The target is a DUF1993 domain-containing protein.

Target sequence: MSITLYEASVPALNRMLRSLGHLLQQGALHAQREGLRPGALLEKRLAPDMFPLARQVEIVVSGAKGCGARLSGRLAPEDTSWELAVFNRGDTASFGPLPTSFEQLQGLVEEALVQLRSLSPGEIAAGPTSISVAKRGEVRHFETHSFVLDYVLPNLYFHVTVVYALLRAAGVPLGKKDFEGAPAYRLQVTPLRQD

Starting minibinder: MTPAERRRRERRLRILIGKLFVRYTREFGISPEYDALDEAVMMARDLDAVRAALADFEAFLARRPRSRRMLERALRRFRRER

Predicted structure:
């Protein structure tokens, strides 16, 4: 009774991308209700040396797509495109023009969801047993399960949390459930005991 | 059908499902039943399992005429790809 690589990766990526899409939708609604230009939210940062919200979204999208592409063996080992970067914004990472609308960012999330859906359990199971990722003049070599569990997922959760935090701090009416997505649990209500 | 042809057909169907699910979610949101259907497709191990999961989703939409009408093009494509 063990969890497969697919079960540890694609559903988890899918869940966080869906949550990210939901967060963006709530941000867009808030901006509209408050008469804010999109930049008022999309350009916010937690600190001057941290990427703005729009870039945080792009990092999540590229990380999710890049993870799937690497796990399936679809990506050439030497690929350095920013569109498939996996949290390695060293000398090989670059960005295009900063996204200026929530619609643009939502489209990126949706594209990633479709691409992840194209992956099958068999394809992932037959994929590479090791992953190499370049960063700032070094190459990081992972066993594939460690790449997912100890690198991709922690980074994914970190960046989605930053998006959540930026939106919440800006007044978007969010709670923890907006981050978590649909309950991963079954609810059982027990009557209170009288003693 | 050869194994390679089955894998190509499976990949195409999974892509169509992804587009269907994204459109549904954007317009109608999600629910526990929708999440179960989504997971069934993701966890499907072969073409036949994908087809079965899609049939369940099509039945789900049959109970929701507005959703079905919006997604009609994708549903027609699903039927051709089976």

All structures and effects on binding described here are computed predictions, untested by experiment.

How is the binder mutant Y34F/M43A categorised: predicted to enhance affinity, reduce it, or leave it unchanged?

Prediction: Affinity-enhancing, so it succeeds the starting design as the baseline. On the binder's second helix, F34 gives up tyrosine's slight contact with target R18. M43 rests against target Y6 and E7, whereas alanine only grazes Y6 and P121. Less bulk may let this helix settle better, but the two replacements cannot be judged separately.

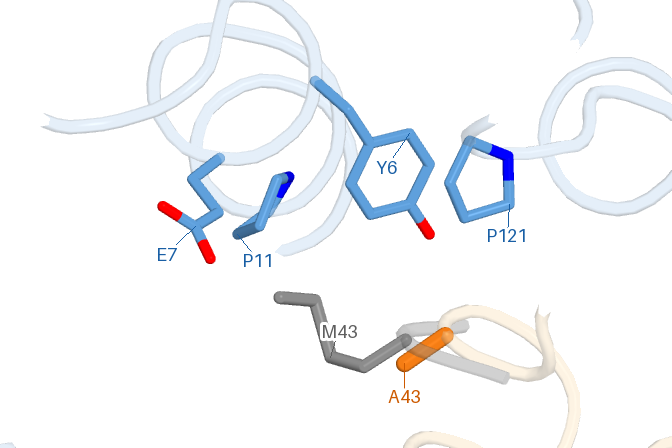
M43A near target Y6, E7, P11 and P121, with the old side chain gray, the new one orange and target residues blue. Each close-up shows one of several predicted models, with close polar atoms joined by dashes; some don't hold up in repeat predictions, and the text doesn't count them.

Is the E10Q/R14T/I15V mutant expected to bind more strongly than the baseline, or more weakly?

Prediction: Far more weakly, and the baseline stays. In the baseline's first helix, E10 brushes target S120, R14 lies against S118 and S120, and I15 meets S118. Shorter side chains at 14 and 15 may leave these serines uncovered, though the mutant cannot be placed reliably on the target.

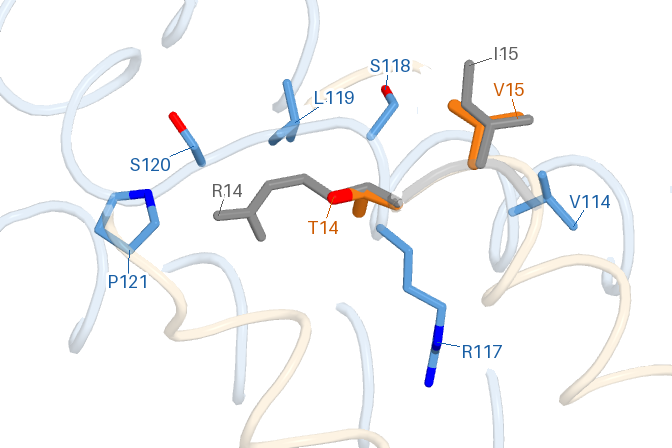
R14T and I15V, overlaid on the baseline's pose, near target R117, S118 and S120.

With T25S/A43M, does the modelled binder become less sticky toward the target?

Prediction: Yes, less sticky, so neither replacement is kept. Methionine again meets target Y6 and E7, while serine in the first helix loses threonine's light touch on target R18. A salt bridge from binder R11 to target E123 also disappears. Restoring contact at one position need not help the interface as a whole.

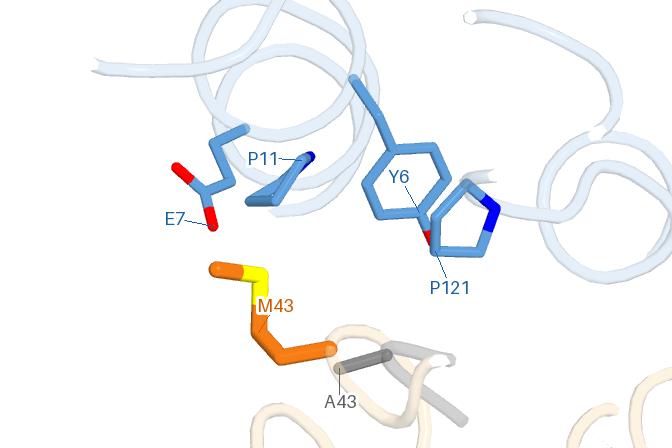
A43M beside target Y6, E7, P11 and P121.

If the binder carried E10K/V22L, would it be expected to hold the target more firmly?

Prediction: No, far less firmly, and both are dropped. K10 loses a faint contact with target S120. In the same helix, V22 sits against target E110, while the longer leucine also reaches R18, V109 and L113. The binder shifts, its R11 leaving target E123 and its R14 leaving target S118 and S120. Leucine may wedge the helix out of place, although the charge reversal could contribute.

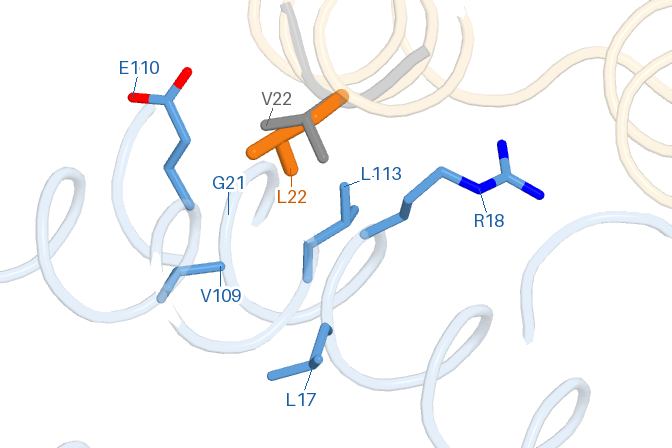
V22L near target R18, V109, E110 and L113, with the old binder overlaid on the new pose.

Does F21Y count as enhancing, reducing or neutral for predicted affinity?

Prediction: Enhancing, and it becomes the baseline. Phenylalanine in the first helix lies against target R18 and R117; tyrosine, with its added hydroxyl, instead hydrogen-bonds to R18. Binder R14, V22 and I30 also pick up contacts with target R117, L113 and H22, respectively. The new bond and broader packing plausibly account for the gain.

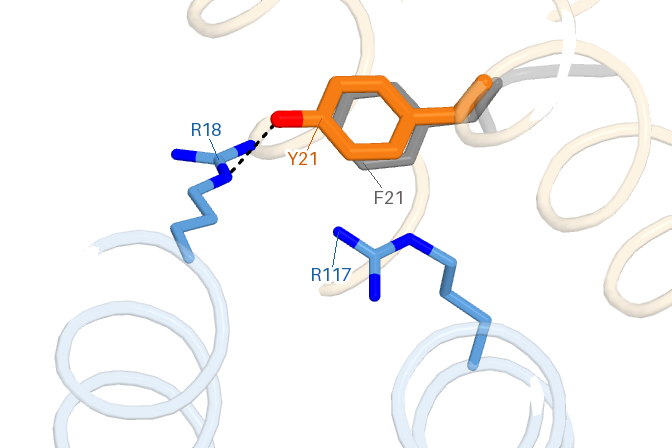
F21Y beside target R18 and R117.

Which better describes Y21F/S31N/E58K as modelled: a stronger binder than the baseline, or a weaker one?

Prediction: A stronger binder, and all three replacements carry forward. F21 trades the hydrogen bond for its earlier packing against target R18 and R117. Binder positions 31, in a loop, and 58, in the third helix, have no lasting target contact before or after. Since tyrosine alone was favored, these two may supply the gain, but the contacts do not show how.

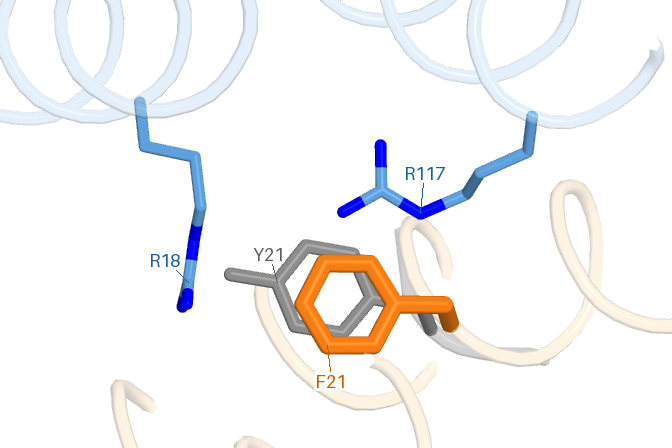
Y21F beside target R18 and R117.

Is the binder predicted to lose stickiness with L16F/L54F?

Prediction: No, it becomes stickier, making this mutant the baseline. Neither position 16 in the first helix nor 54 in the third engages the target steadily, as leucine or as phenylalanine. The larger rings might firm up the binder's own fold; the interface offers no explanation.

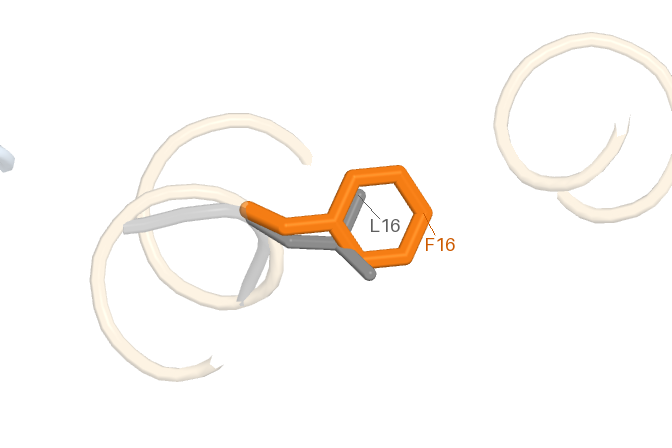
L16F, with no target residue near enough to draw.

Would R11P/D38N/A43S give the binder a firmer predicted hold?

Prediction: No, a much looser one, and the baseline stands. Binder R11 and D38 form salt bridges with target E123 and R117, respectively, while A43 skims target Y6 and P121. The mutant has no dependable bound arrangement. It removes both charges and puts helix-disrupting proline in the first helix, any of which could be costly.

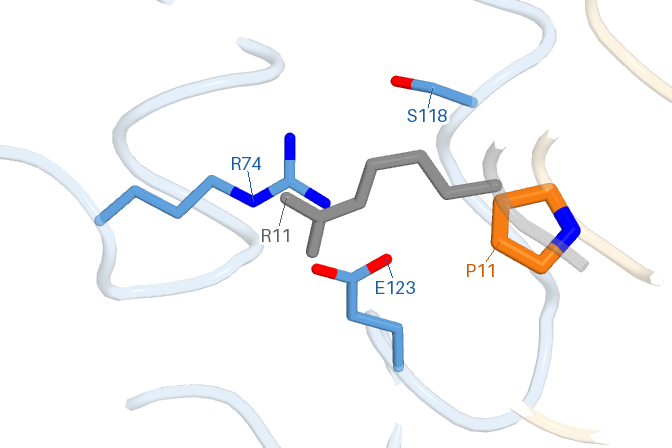
R11P near target R74, S118 and E123.

Where does A43I fall in computed affinity: enhancing, reducing or neutral?

Prediction: Strongly reducing, so alanine stays. Isoleucine only brushes target Y6 and P11, much as alanine brushes Y6 and P121. Elsewhere, however, binder R14, F21 and V22 lose their respective contacts with target S118, R117 and V114, although R11 and R14 find new ones. A side chain branched next to the backbone may fit poorly here and disturb how the neighbouring helix sits.

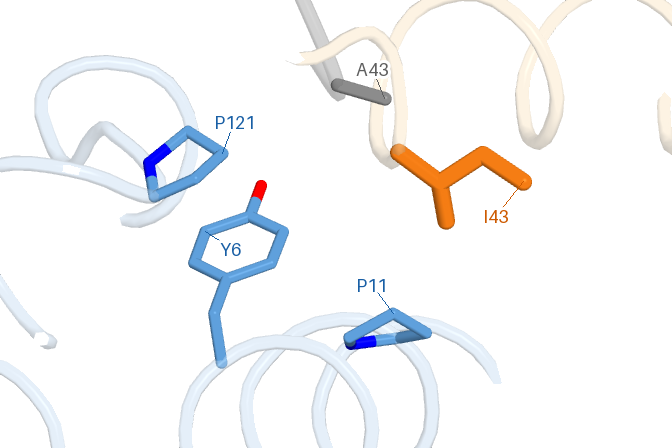
A43I beside target Y6, P11 and P121.

Is F21V/R26E a stronger or a weaker predicted binder than the baseline?

Prediction: A far weaker one, and it is set aside. Valine still meets target R18 but lacks the ring's contact with R117. Further along the first helix, R26 forms a salt bridge with target E110, whereas glutamate puts two negative charges together. Lost packing and repulsion are both likely costs.

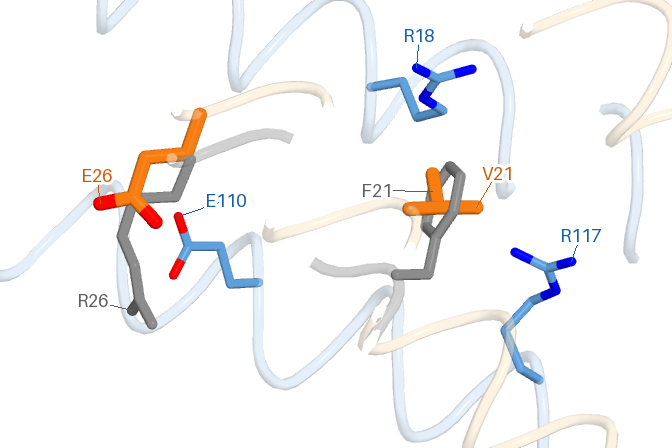
F21V and R26E near target R18, E110 and R117.

With I15M/D35L/M42W, should we expect a less sticky binder?

Prediction: Yes, much less sticky, leaving the baseline unchanged. Binder I15 rests on target S118, D35 pairs with target R18, and M42 lies against target R117 while making a backbone hydrogen bond to target Y6. Leucine cannot keep the salt bridge and tryptophan may be too bulky, but the mutant's placement is too uncertain to tell.

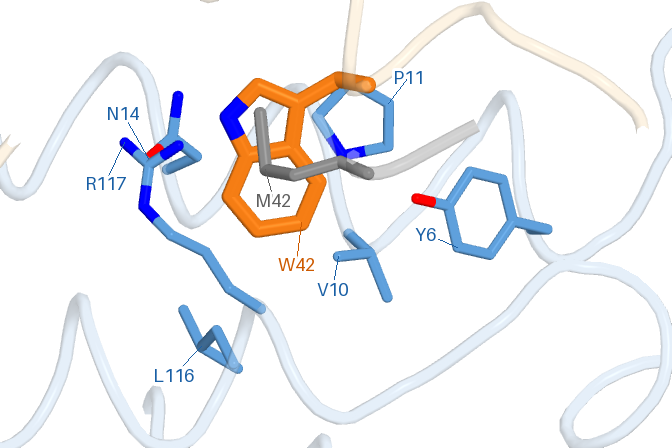
M42W among target Y6, P11, N14 and R117.

Given R9L/T25S, would the modelled binder grip the target more firmly?

Prediction: No, less firmly, and neither is adopted. First-helix position 9 has no stable target contact either way, and S25 again loses the slight touch on target R18. Binder V22 parts from target L113 and V114, though I30 reaches target A182. Both mutants containing T25S fare worse, which casts suspicion on it without isolating it.

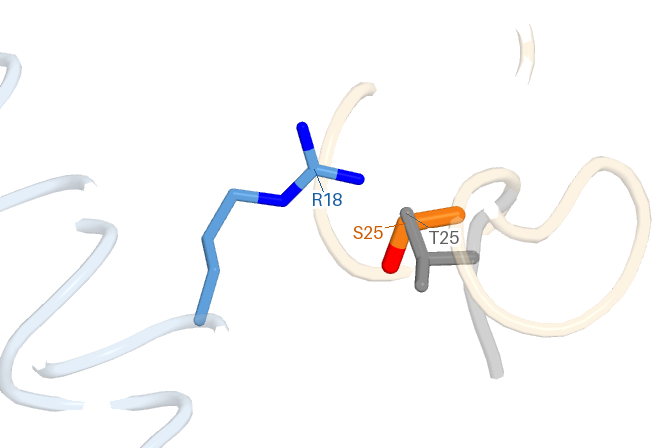
T25S beside target R18.

How does R11Y/R26H/M42Y classify: expected to raise affinity, lower it, or do neither?

Prediction: It lowers affinity sharply and is discarded. The replacements remove the arginines that bridge to target E123 and E110, and put a rigid ring where flexible methionine meets target Y6 and R117. No trustworthy pose emerges, so lost charge pairing and crowding remain inferences.

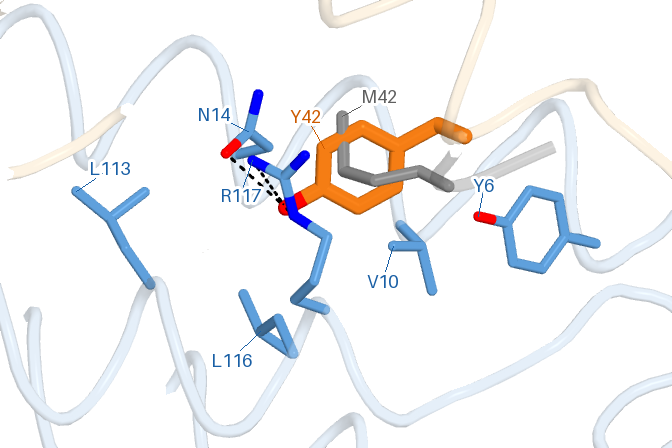
M42Y among target Y6, N14, L113 and R117.

Compared with the baseline, is A43K/R64D/R66E computed to be a stronger binder or a weaker one?

Prediction: Neither; it binds about equally, and the baseline is retained. Lysine, like alanine, only skims target Y6 and P121, perhaps because its flexible, charged side chain can turn toward water. The charge reversals at binder 64, in a loop, and 66, in the fourth helix, involve no persistent target contact.

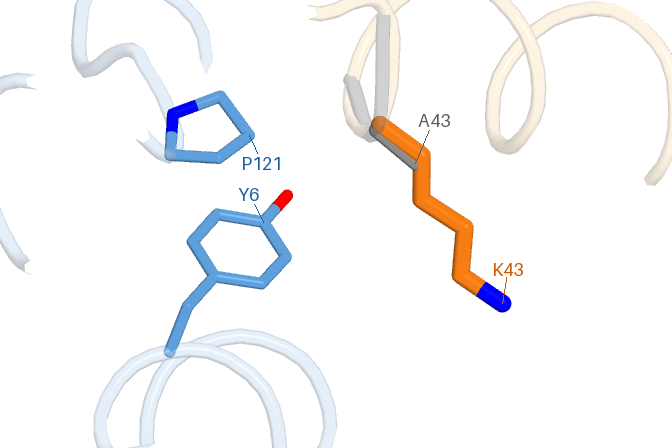
A43K beside target Y6 and P121.

Does V22E reduce the binder's predicted stickiness?

Prediction: Yes, greatly, so valine stays. Valine nestles against target E110, L113 and V114. Glutamate keeps only L113 and forms a salt bridge with target R18, which also exchanges binder D35 for D38 as a partner. The new pairing apparently cannot repay the lost packing and the cost of placing an acid by a greasy patch and target E110.

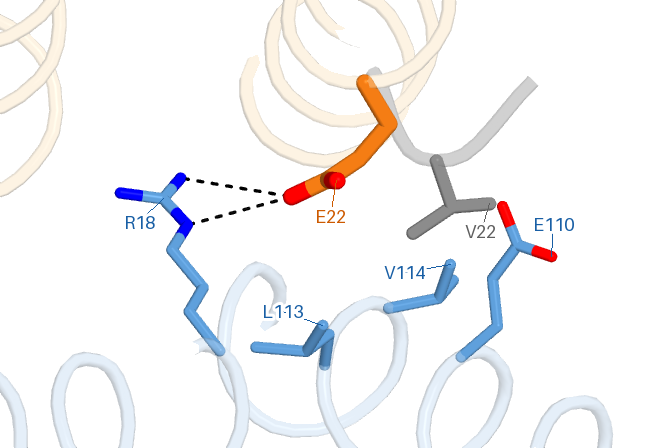
V22E near target R18, E110, L113 and V114.

The best design overall carries L16F, S31N, Y34F, M43A, L54F and E58K. It is predicted to bind far better than the start, with a confidently modelled interface.

Final sequence: MTPAERRRRERRLRIFIGKLFVRYTREFGINPEFDALDEAVMAARDLDAVRAAFADFKAFLARRPRSRRMLERALRRFRRER

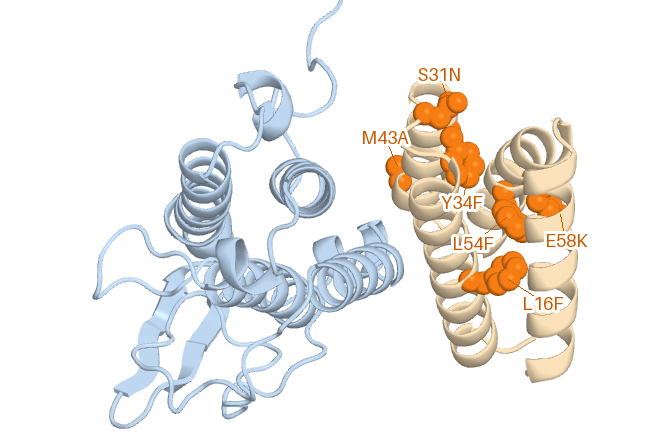
The final complex, with the target pale blue, the binder pale orange and side chains that differ from the start as orange spheres.

What does this target want from a binder?

The predictions favor complementary charges: binder R11 and R26 opposite target E123 and E110, and binder D35 and D38 opposite target R18 and R117. They also favor an aromatic ring at binder 21 beside target R18, and compact valine at 22 against target E110, L113 and V114. Binder R14 and I15 cover target S118, and flexible M42 meets target Y6 and R117. Support for these last three and for the salt bridges comes from combined replacements, so their individual weights are uncertain.

Alanine suits binder position 43, where lysine appears tolerated, and T25 seems worth keeping. The predictions argue against isoleucine at 43 and glutamate at 22, and more tentatively against leucine at 22, aromatic rings at 42 and proline at 11. They favor preserving this charged and hydrophobic face while also varying positions outside the interface.